# Mutating a nanobody against ketosteroid isomerase

How does a binder grip a surface where greasy side chains alternate with bare backbone and polar groups? That was the problem posed by this site on ketosteroid isomerase from Actinomycetes. Its helices offered leucines and methionines to bury, but among and beside them lay glycines, an aspartate and a short strand, whose polar atoms would need partners if water were displaced.

Target sequence: MTTPLQTLSSYNDALAAGDMDAFVALLAPEIVWHQPGSHPLSGDHTGPGAVLDLLGGFMTASAGTFQVRPTDAPRVNGDLVALPVEFSGAREGRADLAMAGTDLFRISGGLIREVWLFSADQDVENAFWA

Starting nanobody: QVQLQESGGGLEQPGGSLRLSCATSGVTSGIYIIGWYRQAPGKQRELVATFGGFTRTDYADFVEGRFTISRDNAKNTVYLQMNGLRPEDTAVYYCHAGKGSIGSRDYEEYWGQGTQVTVSS

Structure prediction before any mutation:
């Protein structure tokens, strides 16, 4: 069936196109999304609706400037796929955010079941989203 | 493409209520933010309330719990229930949608034509 890399490719394509129906279709109903740090959007977000609300929170806080882009080829270990990324955004009264990170996906049966995000400088990210 | 049409404005007494409606069309995917702004004469347009994502709502501080944003997806309509109206709420209210892609730098804003809300002093 669909490989983890094919699922990740579809995920990246959906985000790049702004196709949120396609994006949600790639999320397992039981998905858990682990947002790192100690800012208002940090923590575990369970289910596709909570993931959409998380992304909506970042877009609202950044006035639509929030972005995440792959920066290198993904790395695979079984069902786990690690994707190097850069995430960025701007907020009034704060220095712009442009930070390296890694997104770790657990993908099986063509669905994303769990995601952990890692940020290069968690203190800076916490301050940016505070 | 994305089209927004407001209705429900009018004249009201202090403490009164109004319900604004925004009919949406051409909305497919990629709309992350939809909600309401207002502009009083001689002032800049300011955020009132938004939906972001699935159920997330955000309100400006001046709302102070008096307004509630909601939507009916079957009717493609977003509402602003305005209670406890004050003279300073007098403004043109605009429906707003932000369409973009987190995976690219494309971000577009769409605005309705506005509906006048007047609260007598």

Residues were numbered sequentially along each chain, without an antibody numbering scheme. All structures were predicted, and every verdict on binding was computed from them rather than measured.

At the start, the binder's CDR1 loop rested Tyr32 and Ile33 on target Met59, while CDR2 gathered around target Asp53. CDR3 hydrogen-bonded to the backbone of target Leu15 and Ala16 and laid Ile102 between a helix and the strand. Each mutant was made from, and compared with, the best design so far, called the working design.

1. With T55V, predicted affinity fell. Thr55 in CDR2 had hydrogen-bonded to target Asp53 through both its backbone and its side chain. Valine kept roughly the same shape but replaced the hydroxyl with a methyl, and the mutant could not be placed reliably. Taking a partner away from the carboxylate was the likely cost.

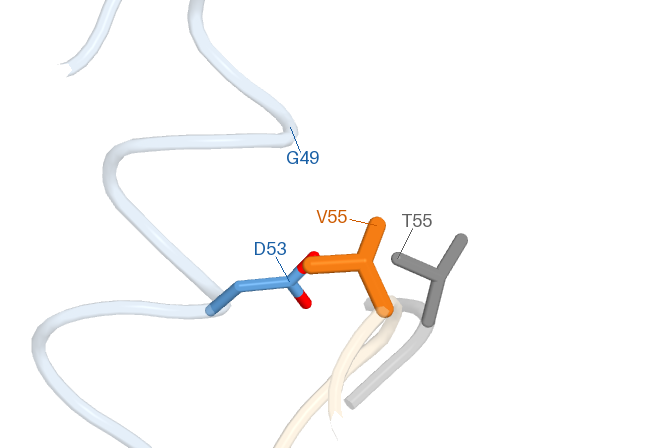
T55V laid onto the earlier pose, with the old side chain gray, the new one orange, and target Gly49 and Asp53 blue. These views use one predicted model apiece and draw its polar contacts as dashes; some don't hold up in repeat predictions, and the text doesn't count them.

2. R105P came out behind in the prediction. Arg105 in CDR3 had leaned on target Gln67, close to the like charge of target Arg69. Removing that repulsion might have helped, yet no dependable binding mode emerged. Proline may have restricted the loop's backbone at an awkward point.

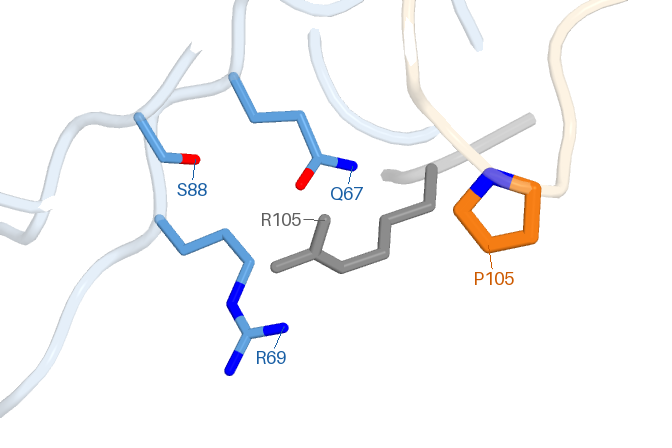
R105P superimposed on the earlier pose, near target Gln67, Arg69 and Ser88.

3. Predicted affinity fell for I33V/I102Q. Both binder isoleucines had touched target Met59, and Ile102 had also covered target Leu55, Phe66, Gln67 and Val68. The mutant's position was uncertain. Shortening one side chain and making the other polar plausibly left this greasy patch poorly covered, though their effects could not be separated.

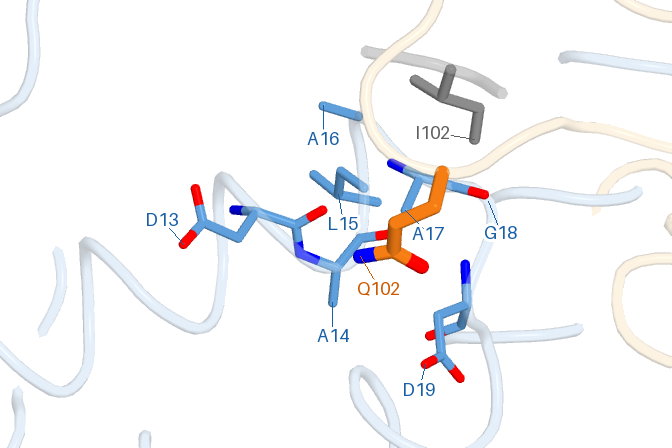
I102Q laid onto the earlier pose, with target residues Asp13 through Asp19.

4. G52L/S101P/Y107R finished behind in the prediction. Gly52 in CDR2 had grazed the target helix; in CDR3, Ser101 had bonded to the backbone of target Leu15 and Ala16, and Tyr107 had lain on target Gly64. Added bulk, the missing serine hydroxyl or the new charge could each have mattered, and there was no trustworthy structure to decide among them. The starting nanobody remained the working design.

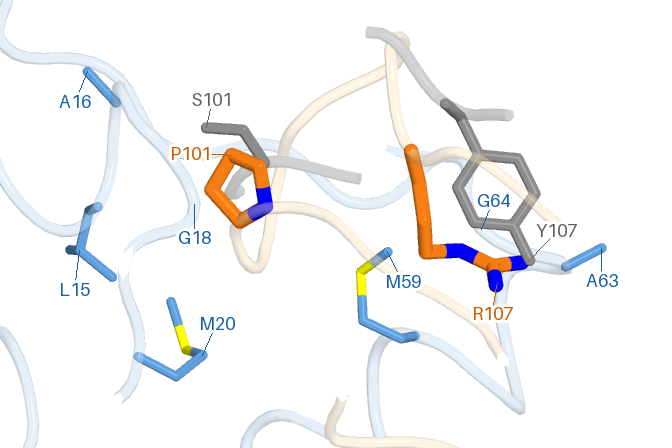
S101P and Y107R, with target residues including Leu15, Ala16, Met59 and Gly64.

5. With I33L, predicted affinity rose. Leucine kept this CDR1 position against target Met59 and also reached target Thr60, which gained a contact from binder Thr50 as well. Moving the branch one carbon outward apparently fitted the helix better without adding any hydrocarbon. I33L was carried forward.

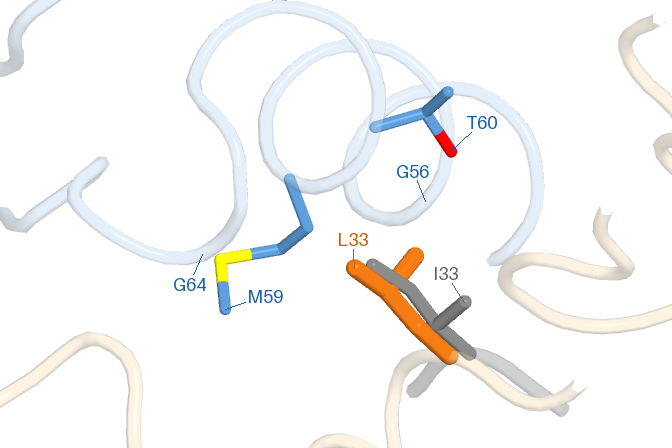
I33L beside target Gly56, Met59, Thr60 and Gly64.

6. G53L/F54W/G100K came out far behind in the prediction. Binder Gly53 and Gly100 had only brushed the target, while Phe54 in CDR2 had rested against target Gly49 and Leu52. All three mutations added bulk, and no convincing complex emerged. Crowding or lost glycine flexibility seemed plausible, with no single mutation identifiable as the cause.

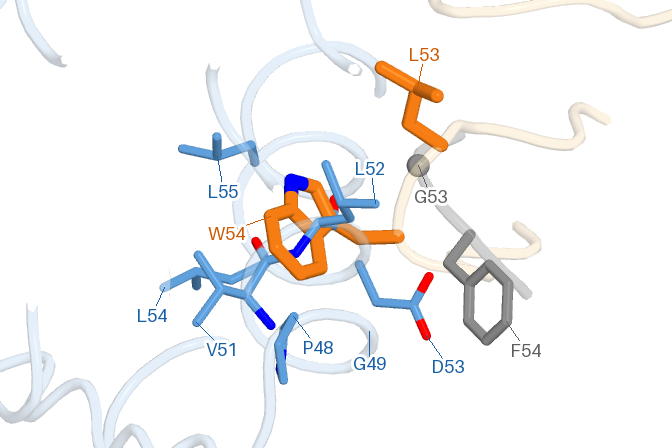
F54W and G53L overlaid on the earlier pose, near target Gly49, Leu52 and Asp53.

7. F54R/I102P/R105N came out ahead in the prediction. Binder Arg54 kept the backbone bond to target Asp53 but left target Leu52. Pro102 gave up isoleucine's strand contacts and sat against target Met20, Leu55 and Met59, while Asn105, like the arginine it replaced, made little contact. Binder Tyr32 gained packing on target Leu52, Leu55 and Gly56, although binder Leu33 lost target Thr60 and binder Gly103 lost its bond to target Leu15. The interface seemed to have resettled toward the helices, and all three mutations entered the working design, with none singled out for credit.

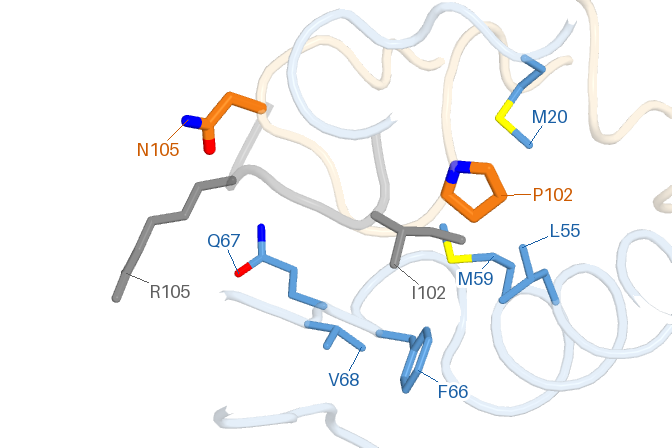
I102P and R105N, with target Met20, Leu55, Met59 and Phe66 through Val68.

8. Predicted affinity fell sharply with L33M/S101P. Binder Leu33 had touched target Met59, and Ser101 had nestled among target Leu15, Gly18 and Met20, bonding to the Leu15 backbone. The mutant found no reliable placement. Proline's inability to donate that bond was a reasonable suspect, but the more flexible methionine might have contributed.

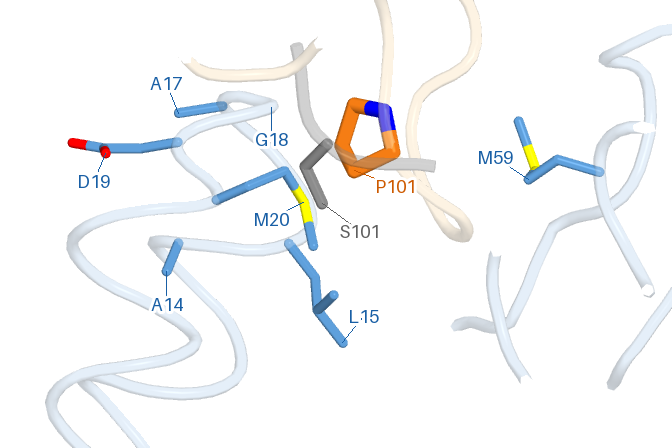
S101P near target Leu15, Gly18 and Met20.

9. R54Q/S101D/G103K landed far behind in the prediction. Binder Arg54 had contacted target Gly49 and Asp53, and Gly103 had skimmed the target strand. With the new complex unresolved, explanations stayed tentative: aspartate could not readily replace Ser101 as a donor to the target backbone, and lysine may have lacked room.

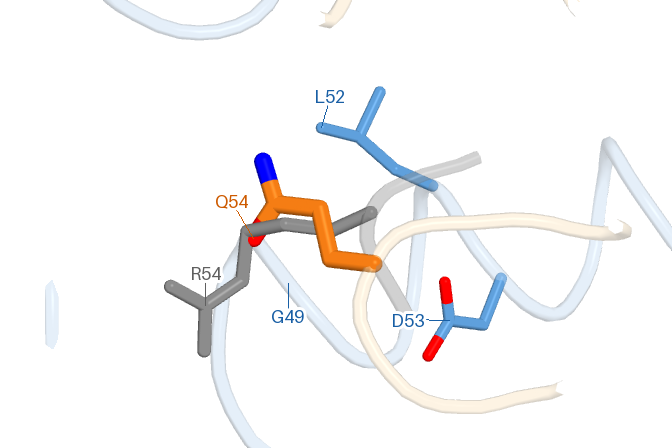
R54Q placed on the earlier pose, beside target Gly49, Leu52 and Asp53.

10. For Y32F/S101I, predicted affinity fell. Binder Phe32 preserved the ring's packing but lost tyrosine's hydrogen bonds to the backbone of target Leu52 and Gly56. Ile101 added contacts with target Asp19 and Phe23 while losing the bond to target Leu15. The wider contact apparently did not repay the removal of two hydroxyls.

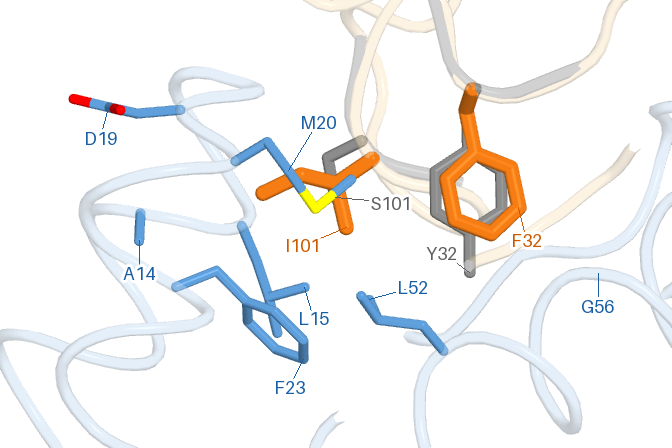
S101I and Y32F among target Leu15, Met20, Phe23, Leu52 and Gly56.

11. Y107H trailed the working design in the prediction. Tyr107 in CDR3 had been lying on target Met59, whereas histidine touched target Gly64. Binder Ser29, Leu33 and Pro102 picked up contacts, but binder Tyr32 lost its packing on target Met20, Leu52 and Leu55. That loss in another loop may have outweighed the gains.

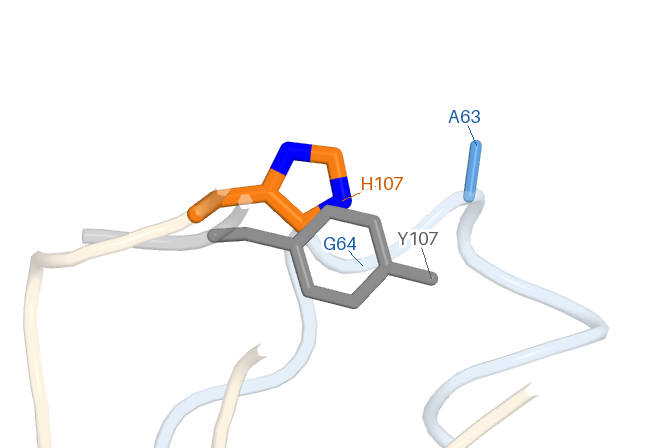
Y107H near target Ala63 and Gly64, with the old binder laid onto the new pose.

12. Y32S/R56Q/D106Y brought a steep fall in predicted affinity. Binder Tyr32 had covered target Met20, Leu52, Leu55 and Gly56; Arg56 had lain along target Asp53 and Gly57; and Asp106 had touched target Ala17. No credible arrangement was found. Loss of the aromatic ring at position 32 was an appealing explanation, but this mutant did not isolate it.

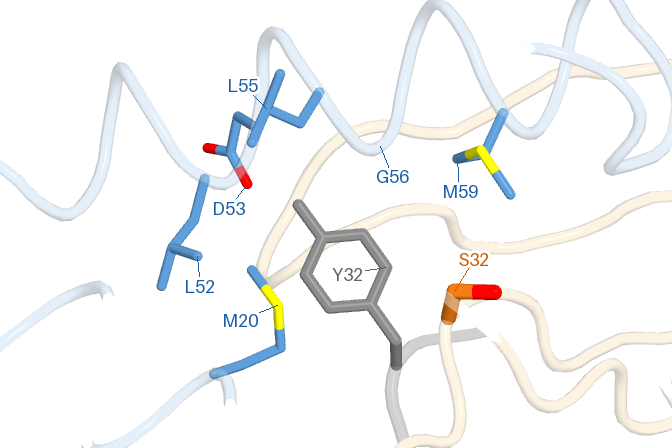
Y32S with target Met20, Leu52, Leu55 and Gly56.

13. S101I alone came out far behind in the prediction. It replaced the CDR3 hydroxyl that bonded to target Leu15 with a branched hydrocarbon, and the binding geometry became uncertain. This pointed to a need for a small hydrogen-bond donor here. The contacts did not explain why the same mutation had cost less alongside Y32F.

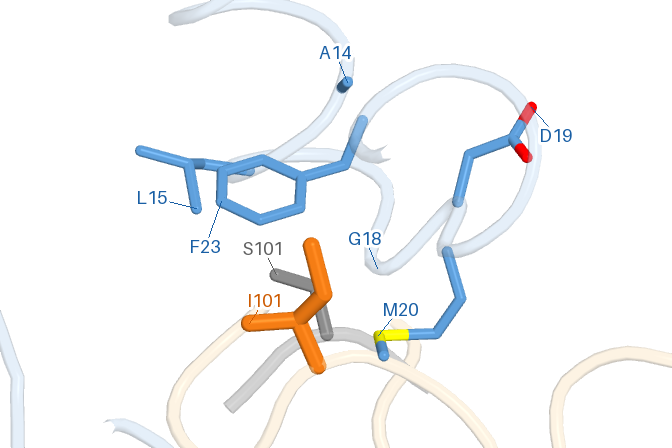
S101I beside target Leu15, Gly18, Met20 and Phe23.

14. With Y32W, predicted affinity rose sharply. The larger CDR1 ring retained target Met20, Leu52 and Leu55 and extended to target Leu15, exchanging tyrosine's hydrogen bonds for one to the backbone of target Gly18. Binder Leu33 regained target Thr60, and Arg54 shifted from target Gly49 to Leu52. Indole probably suited this patch by combining a broad nonpolar face with a donor. Y32W joined the working design.

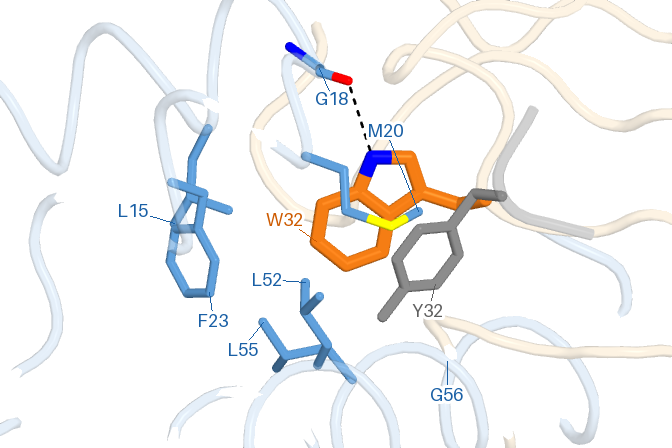
Y32W among target Leu15, Gly18, Met20, Leu52 and Leu55.

15. Y107R/E109D moved ahead in the prediction. Where binder Tyr107 had rested on target Met59 and Gly64, arginine hydrogen-bonded to the backbone of target Gly64 and Phe66. Binder position 109 made no steady contact before or after. Elsewhere, binder Arg56 gained target Gly56, and Thr55 lost its backbone bond to target Asp53. Guanidinium meeting backbone carbonyls offered a plausible explanation, though an indirect effect of E109D remained possible. Both mutations were kept.

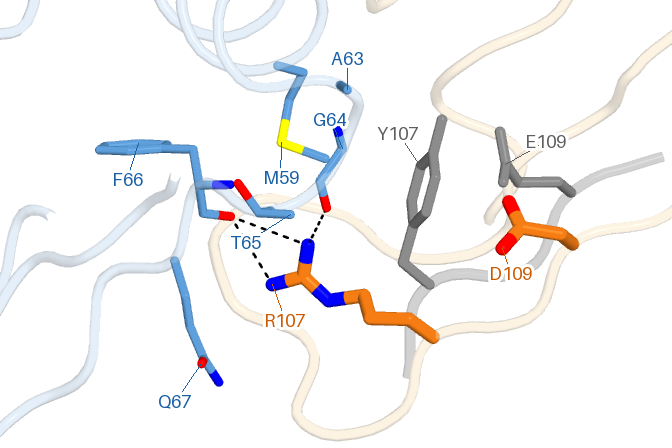
Y107R and E109D, with target Met59 and Ala63 through Gln67.

16. Predicted affinity fell a long way with L33T/T55F. Binder Leu33 had covered target Met59 and Thr60, and Thr55 had offered its hydroxyl to target Asp53. The mutant had no well-defined position. Either mismatch could have been responsible: a small polar group facing methionine, or a bulky ring facing a carboxylate.

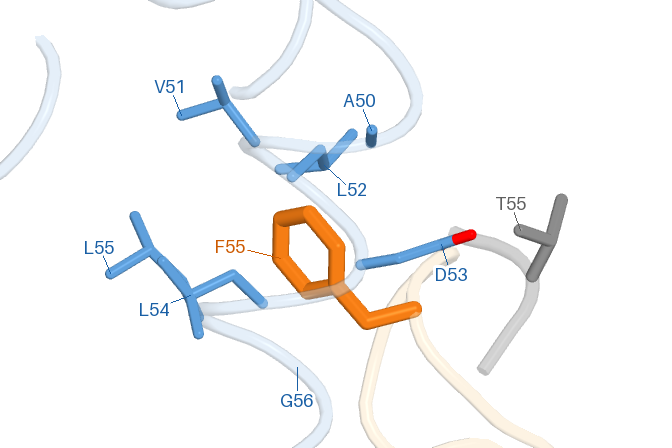
T55F laid onto the earlier pose, along target Ala50 through Gly56.

17. G53E/P102Y ended far behind in the prediction. Binder Gly53 had lightly touched target Met20 and Gly56, while Pro102 had fitted against target Leu55, Met59 and Phe66, with a backbone bond to target Val68. Both replacements may have been too large, and glutamate brought negative charge toward the helix carrying target Asp53, but the modelled complex was too uncertain to tell.

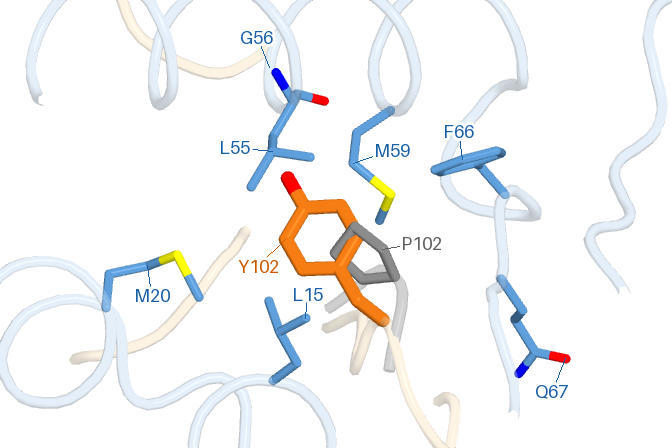
P102Y with target residues including Met20, Leu55, Met59 and Phe66.

The best design overall was mutant 15, which carried Y32W/L33 in CDR1 and differed from the start by Y32W/I33L/F54R/I102P/R105N/Y107R/E109D. It came out far ahead of the starting nanobody in the prediction, with a confidently modelled interface.

Final sequence: QVQLQESGGGLEQPGGSLRLSCATSGVTSGIWLIGWYRQAPGKQRELVATFGGRTRTDYADFVEGRFTISRDNAKNTVYLQMNGLRPEDTAVYYCHAGKGSPGSNDREDYWGQGTQVTVSS

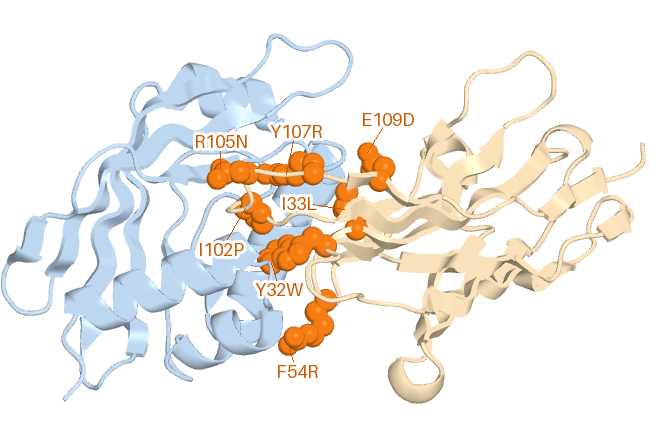
The whole final complex, with the target pale blue, the binder pale orange and the side chains that differ from the start as orange spheres.

So what did this target want? The predictions favored nonpolar cover for its leucines and methionines: binder Trp32 against target Leu15, Met20, Leu52 and Leu55; Leu33 against target Met59 and Thr60; and a compact Pro102 against target Leu55, Met59 and Phe66. Single mutations supported the first two choices, whereas the proline arrived in a group.

Around that core, the predictions favored hydrogen-bond donors: small hydroxyls at binder positions 55 and 101, serving target Asp53 and the Leu15 backbone respectively, and probably arginine at 107, serving the backbone of target Gly64 and Phe66. The final model also paired binder Arg54 with target Asp21 in a salt bridge and binder Asn105 with target Gln67, although neither mutation was tested alone.

The predictions argued against trading those hydroxyls for hydrocarbon and against proline at binder position 105. Combinations that enlarged binder glycines 52, 53, 100 or 103, or put polar side chains into the core, also came out behind. The favored binder covered the greasy surface while leaving the neighboring polar atoms with partners.